Client: The target is the C-terminal domain of a bacterial Spo0A-type sporulation initiation factor: METWHDGEKLLSDIYDLLYRLGLTANYTGFFRISYAIFLSVENPQRLALVTKWLYPEVAKHYGTTWQAVERNIRAAVTLIWNHRSPLLPELFGVPLPPKPRNAQFLAVVAGYFSLSPVA

The starting design is a nanobody: QVQLVESGGGLVQAGGSLRLSCAASGSTGRINLVGWYRQAPGKQRELVAVINKLGYTKYADSVEGRSTISSDNAKNTVYLQLSSLKPEDTAVYYCNAKVLVLSGDNPFAYYWGQGTQVTVSS

Backbone model:
């Protein structure tokens, strides 16, 4: 039985999940998508404003542009869908849906790390 | 569509234990998170414990150390074991499921059970 206590644990768990989904740390976008998920867990409202809030915040952290972040995340989602880890249907449902848009992917994965149910 | 039915409530003496069950039916393969809540008369509904599909858990401070949430995926059932019960634990206990629907701007829908009464006598 596991609980989240701080941000280092959360990031480590996000890295592990993405690795199990077929994304590896040598992919350029690995840390960018991981941080996007982390920020989305911290404040889910960022997912309503991906181009105006989430991606710029990730871009600032890594010294890049929000457009590059968007492309990195889109490529990462494509790699995950093509990999077809057995874990993927467990997270996204059976039958496996078509490849989601970036915001939908981030919302689903962030939702698994969010332990605060809706009021 | 997911339906939730709570059971296992009842009258128990202070210091006793109960195991509450939340049985899910319908599209259960898309359940992301199950939470137990409780509502005492005249009080707001409050979170007790949650468990996600990956097995991660969180507990409210008021029950930490006295409760365990667990799941049996074969039975589509989530349990809340309560021990060292106090009169203050008297409430209707509800389960809630956060379910993946992947439609529109909100990929989750939320479903509530009807509740099970727990009464702790002094």
């Amino acid at each position: 039985m596991e609980t989240w206590h701080d941000g280092e644990k959360l990031l480590s768990d996000i890295y592990d999940l993405l690795y199990r989904l077929g994304l590896t740390a040598n992919y350029t976008g690995f840390f960018r998508i991981s941080y996007a998920i982390f920020l989305s867990v911290e404040n889910p409202q960022r997912l309503a404003l991906v181009t105006k809030w989430l991606y710029p915040e990730v871009a600032k952290h890594y010294g890049t542009t929000w457009q590059a972040v968007e492309r990195n995340i889109r490529a990462a989602v494509t790699l995950i869908w093509n990999h077809r880890s057995p874990l993927l249907p467990e997270l996204f449902g059976v039958p496996l849906p078509p490849k989601p848009r970036n915001a939908q992917f981030l919302a689903v994965v962030a939702g698994y790390f969010s332990l605060s149910p809706v009021a | 569509q997911v339906q939730l039915v709570e059971s296992g409530g009842g009258l128990v003496q202070a210091g006793g234990s109960l195991r509450l069950s939340c049985a899910a039916s319908g599209s259960t393969g898309r359940i992301n998170l199950v939470g137990w809540y409780r509502q005492a008369p005249g009080k707001q509904r409050e979170l007790v414990a949650v468990i996600n599909k990956l097995g991660y858990t969180k507990y409210a401070d008021s029950v930490e150390g006295r409760s365990t949430i667990s799941s049996d995926n074969a039975k589509n059932t989530v349990y809340l074991q309560l021990s060292s019960l106090k009169p203050e634990d008297t409430a209707v206990y509800y389960c809630n499921a956060k379910v993946l629907v992947l439609s529109g701007d909100n990929p989750f829908a939320y479903y509530w059970g009807q509740g099970t009464q727990v009464t702790v006598s002094s």

How does it sit?

Consultant: The structures and binding effects I describe are all computed predictions, with nothing measured. Numbering runs sequentially along each chain, without an antibody scheme.

The binder's CDR1 lies against target Gly93, Tyr112, Leu115 and Pro117. CDR2 gathers around target Tyr112 and Leu115, hydrogen bonding to the backbone at Glu90 and Tyr112. CDR3 covers target Phe92, Pro97, Ala107, Val108 and Gly111, and reaches Val118 in the tail.

Client: What happens with valine in place of the binder's Leu100?

Consultant: This CDR3 leucine rests on target Phe92 and Val108. The variant ranks far higher and becomes the best design so far. Valine touches only Val108, while new hydrogen bonds join binder Gly29 and Lys98 to the target backbone at Val94 and Ser116. The shorter side chain may let the surrounding loops settle better.

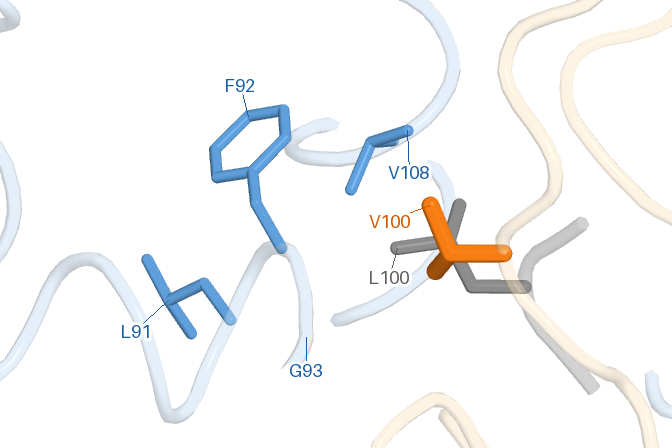
Valine in place of binder Leu100 near target Phe92 and Val108, with the old side chain gray, the new one orange and target residues blue. Each close-up shows one of several predicted models, with close polar atoms joined by dashes; only those that persist from model to model count as bonds in the text.

Client: And arginine in place of Tyr56, in CDR2?

Consultant: The tyrosine leans on target Leu115. The change is predicted to be tolerated, with about the same rank, and is not carried forward. Arginine touches target Tyr112 and Leu115, so its long stem apparently substitutes for the ring, though binder Leu33 and Val50 lose touch with target Pro117.

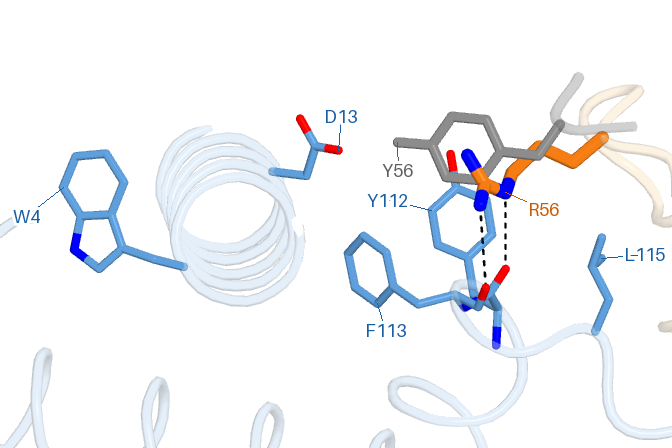
Arginine in place of binder Tyr56, with target Asp13, Tyr112 and Leu115.

Client: What about valine in place of Leu54?

Consultant: That CDR2 leucine contacts target Leu91 and Tyr112. This variant ranks lower. Valine keeps Tyr112 but loses Leu91, and is probably too short to span this hydrophobic patch.

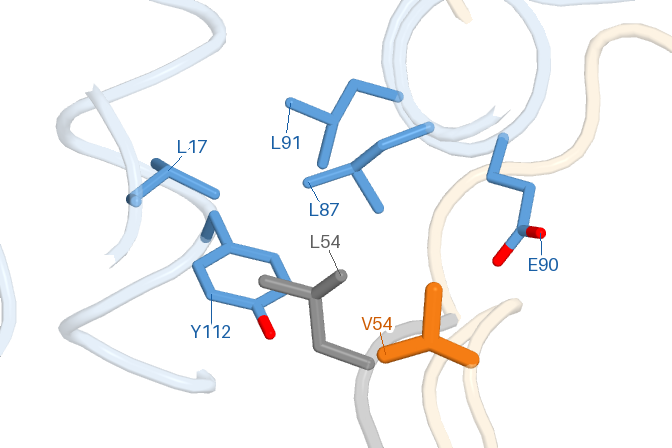
Valine in place of binder Leu54, beside target Leu91 and Tyr112.

Client: How does glutamine in place of Lys98 fare?

Consultant: The lysine, in CDR3, hydrogen bonds to the backbone of target Ser116. Replacing it is predicted to be severely damaging. Glutamine only grazes target Ser116 and Pro117, the binder shifts, and CDR1 loses its backbone bonds to target Val94 and Pro95. Lysine's reach and charge may help anchor the whole pose.

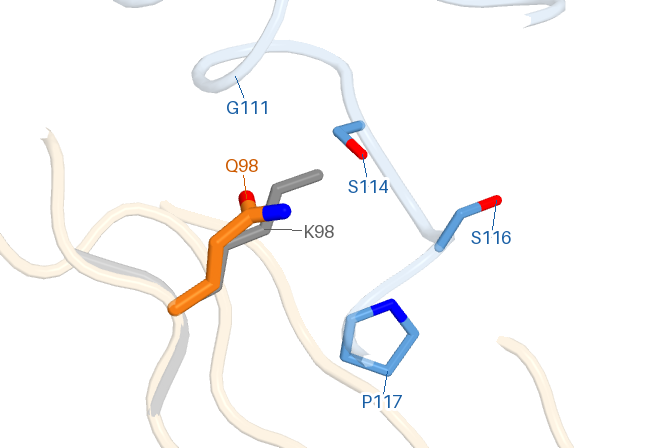
Glutamine in place of binder Lys98 near target Ser116 and Pro117, with the old binder laid onto the new pose.

Client: And valine in place of the binder's Phe108?

Consultant: This CDR3 ring lies on target Ala107 and Val108. The variant ranks far lower. The prediction cannot place it reliably, so there are no new contacts to trust. Presumably valine covers too little of that hydrophobic helix face.

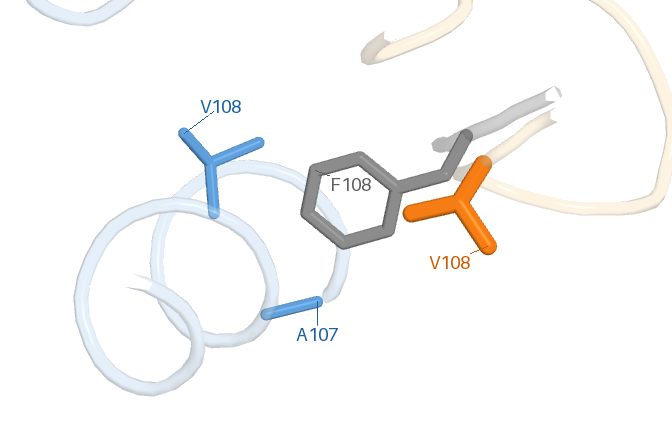
Valine in place of binder Phe108, laid onto the earlier design's pose beside target Ala107 and Val108.

Client: What does tryptophan in place of Leu54 do?

Consultant: The leucine, again, spans target Leu91 and Tyr112. The change is predicted to be damaging. Tryptophan keeps both partners, and binder Lys53 even gains a bond to the backbone of target Glu90, so the contacts don't explain the drop. With valine also lower, leucine may simply be the best fit of the three.

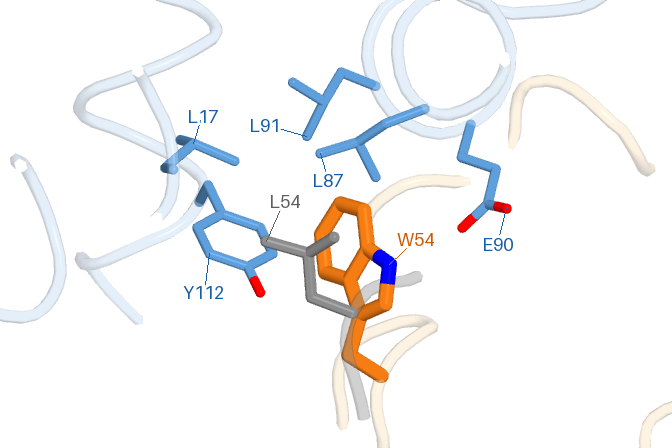
Tryptophan in place of binder Leu54, beside target Leu91 and Tyr112.

Client: What about serine in place of Gly29, in CDR1?

Consultant: The glycine makes a backbone-to-backbone hydrogen bond with target Val94. Serine ranks higher and joins Val100 in the best design so far. It still bonds to that backbone and also nestles against Val94. Elsewhere, binder Lys53 bonds to the backbone of target Glu90, and binder Tyr56 to target Asp13. A small polar side chain likely adds contact without crowding the loop.

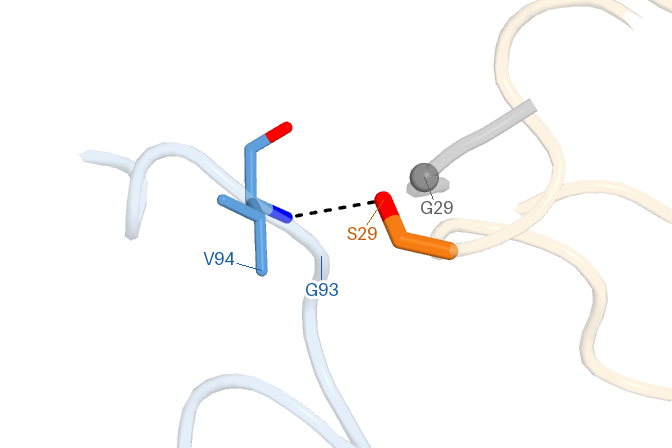
Serine in place of binder Gly29, next to target Gly93 and Val94.

Client: On this new background, how is arginine in place of Tyr56?

Consultant: The tyrosine now hydrogen bonds to target Asp13 and contacts Phe113 and Leu115. This time arginine is predicted to be damaging. It keeps only Leu115 and, despite its positive charge, does not pair with Asp13. The same change probably costs more because tyrosine now has more to lose.

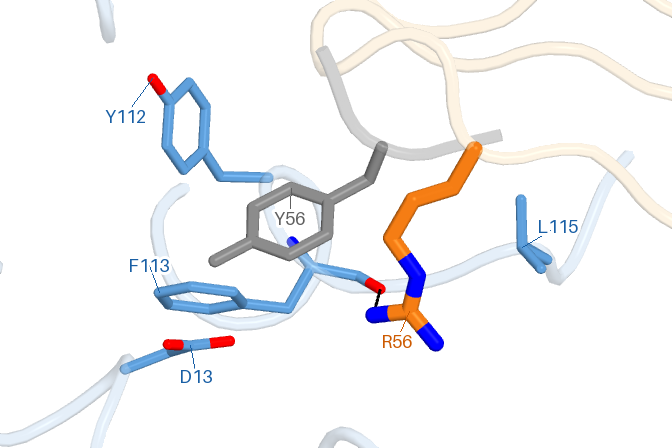
Arginine in place of binder Tyr56, with target Asp13, Phe113 and Leu115.

Client: And tryptophan in place of Tyr56?

Consultant: It replaces the same contacts with target Asp13, Phe113 and Leu115. The variant ranks far lower. Tryptophan holds the hydrophobic partners but loses Asp13. Both replacements suggest that tyrosine's hydroxyl matters, and the larger ring may also fit poorly.

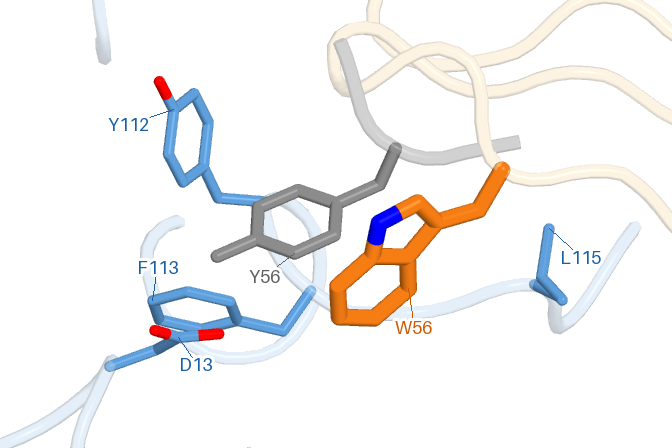
Tryptophan in place of binder Tyr56, with target Asp13, Phe113 and Leu115.

Client: What happens with asparagine in place of Ser29?

Consultant: The serine touches target Val94 and bonds to its backbone. Predictions mark this change as severely damaging. Asparagine merely brushes target Gly93 and Val94, without the hydrogen bond, and binder Lys98 loses its bond to target Ser116. The amide may be too large to sit so close.

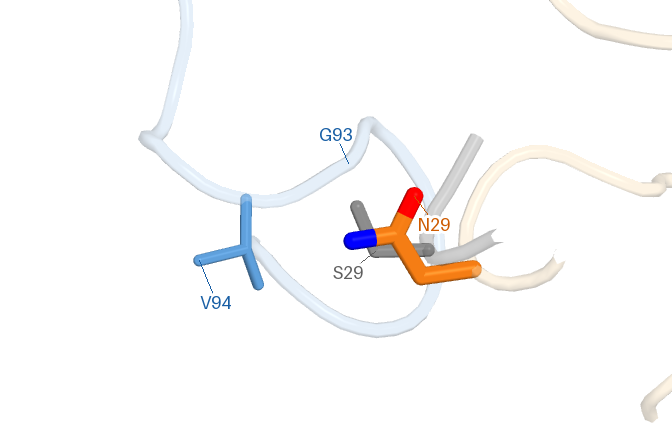
Asparagine in place of binder Ser29, next to target Gly93 and Val94.

Client: And tyrosine in place of Ser29?

Consultant: Again the serine's contact and backbone bond with target Val94 are at stake. Tyrosine ranks far lower. It touches Val94 but makes no hydrogen bond there. Glycine and serine both make one, which suggests that only a small residue can approach this backbone properly.

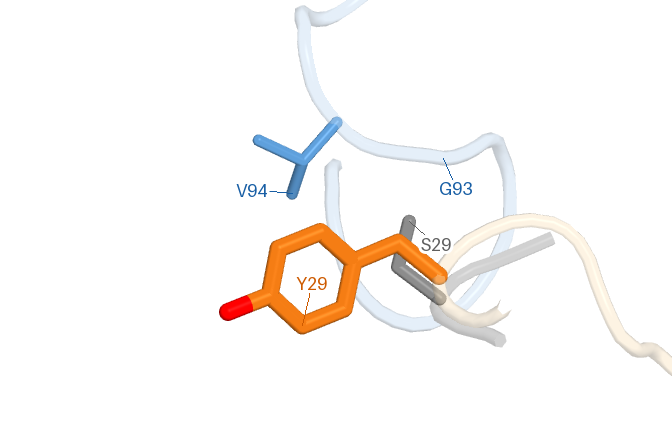
Tyrosine in place of binder Ser29, next to target Gly93 and Val94.

Client: How about proline in place of Asn52?

Consultant: This CDR2 asparagine lies against target Tyr112 and bonds to its backbone. The change is predicted to be severely damaging. Proline touches target Leu115 instead, and binder Tyr56 loses its Asp13 bond and Phe113 contact. Proline cannot donate a hydrogen bond, and its rigid ring may distort the loop.

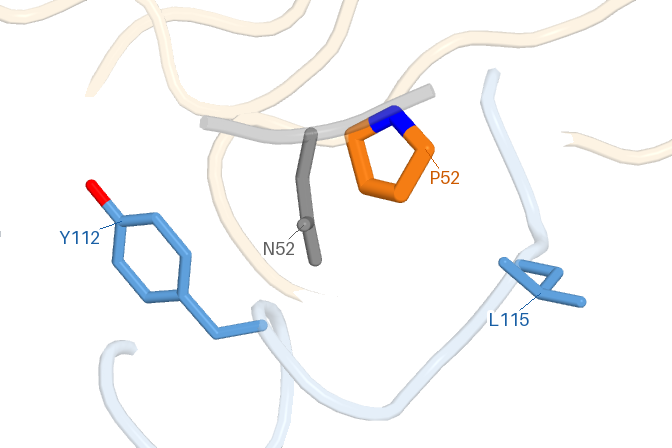
Proline in place of binder Asn52, near target Tyr112 and Leu115.

Client: What does leucine in place of Asn32 do?

Consultant: That CDR1 asparagine bonds to the backbone of target Val108 and touches Tyr112. The variant ranks lower. Leucine, similar in size, contacts target Gly111 and Tyr112, but its nonpolar side chain cannot make the bond. The added packing apparently fails to compensate.

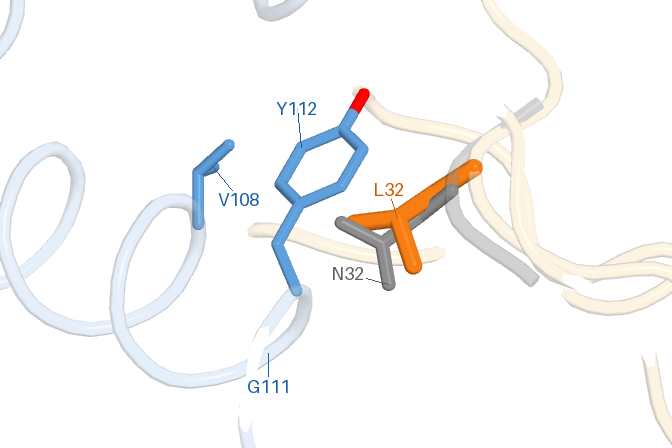
Leucine in place of binder Asn32, with target Val108, Gly111 and Tyr112.

Client: And valine in place of the binder's Pro107?

Consultant: The proline, in CDR3, rests on target Ala107. This change is predicted to be advantageous and is carried into the best design so far. Valine contacts both Gln104 and Ala107 of the target, although binder Leu102 loses a backbone bond to Gln104. Its branched side chain may cover the helix better, or removing proline may relax the loop.

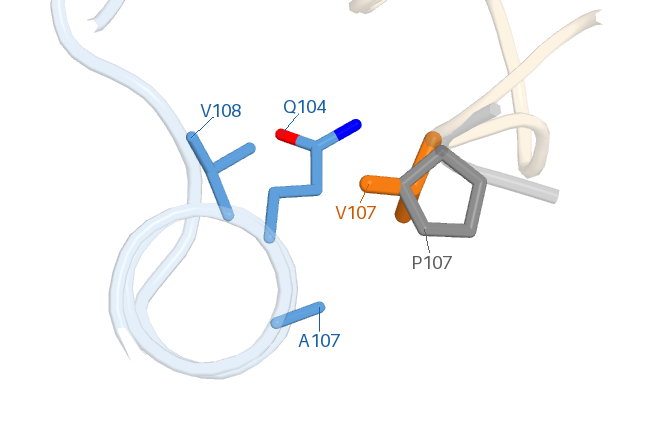
Valine in place of binder Pro107, against target Gln104 and Ala107.

Client: What about valine in place of Arg30?

Consultant: This CDR1 arginine bonds to the target backbone at Phe92 and Pro95 and touches Gly93. Valine ranks lower and is not kept. It contacts target Glu90, Leu91 and Gly93, but the arginine's bonds vanish, as does binder Ser29's hold on target Val94. This loop seems to favor hydrogen-bond donors over hydrophobic contact.

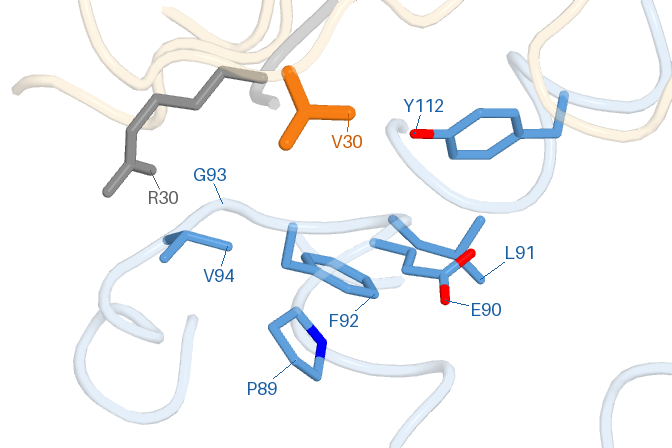
Valine in place of binder Arg30, along the target stretch from Pro89 to Val94.

Client: Which design is best overall?

Consultant: The one with Ser29, Val100 and Val107. It ranks far higher than the start, and its interface is predicted with confidence: QVQLVESGGGLVQAGGSLRLSCAASGSTSRINLVGWYRQAPGKQRELVAVINKLGYTKYADSVEGRSTISSDNAKNTVYLQLSSLKPEDTAVYYCNAKVVVLSGDNVFAYYWGQGTQVTVSS

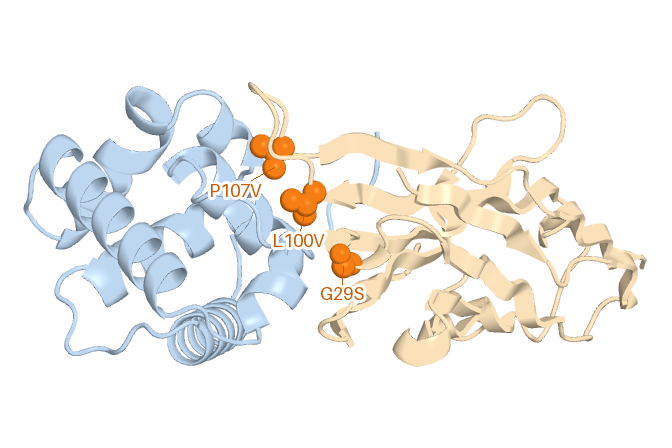
The whole final complex, target pale blue and binder pale orange, with side chains that differ from the start as orange spheres.

Client: So what does this target want from a binder?

Consultant: The predictions favor well-fitted hydrophobic side chains surrounded by hydrogen bonds, mostly to the target's backbone. Against the helix carrying target Gln104, Ala107 and Val108, they favor compact valines at binder positions 100 and 107 and a phenylalanine ring at 108. Binder Leu54 suits target Leu91 and Tyr112.

Among the binder's polar positions, they favor small Ser29 and long Arg30 for the target backbone from Phe92 to Pro95, Asn32 and Asn52 for the backbone at Val108 and Tyr112, and Lys98 for that at Ser116. Binder Tyr56 supplies both a hydroxyl for target Asp13 and a ring for Phe113 and Leu115.

They disfavor larger residues at binder position 29, valine or tryptophan at 54, proline at 52, and shortening Lys98 or Phe108. They also disfavor trading these hydrogen bonds for hydrophobic contact, and warn that a change tolerated in one design can be damaging in the next.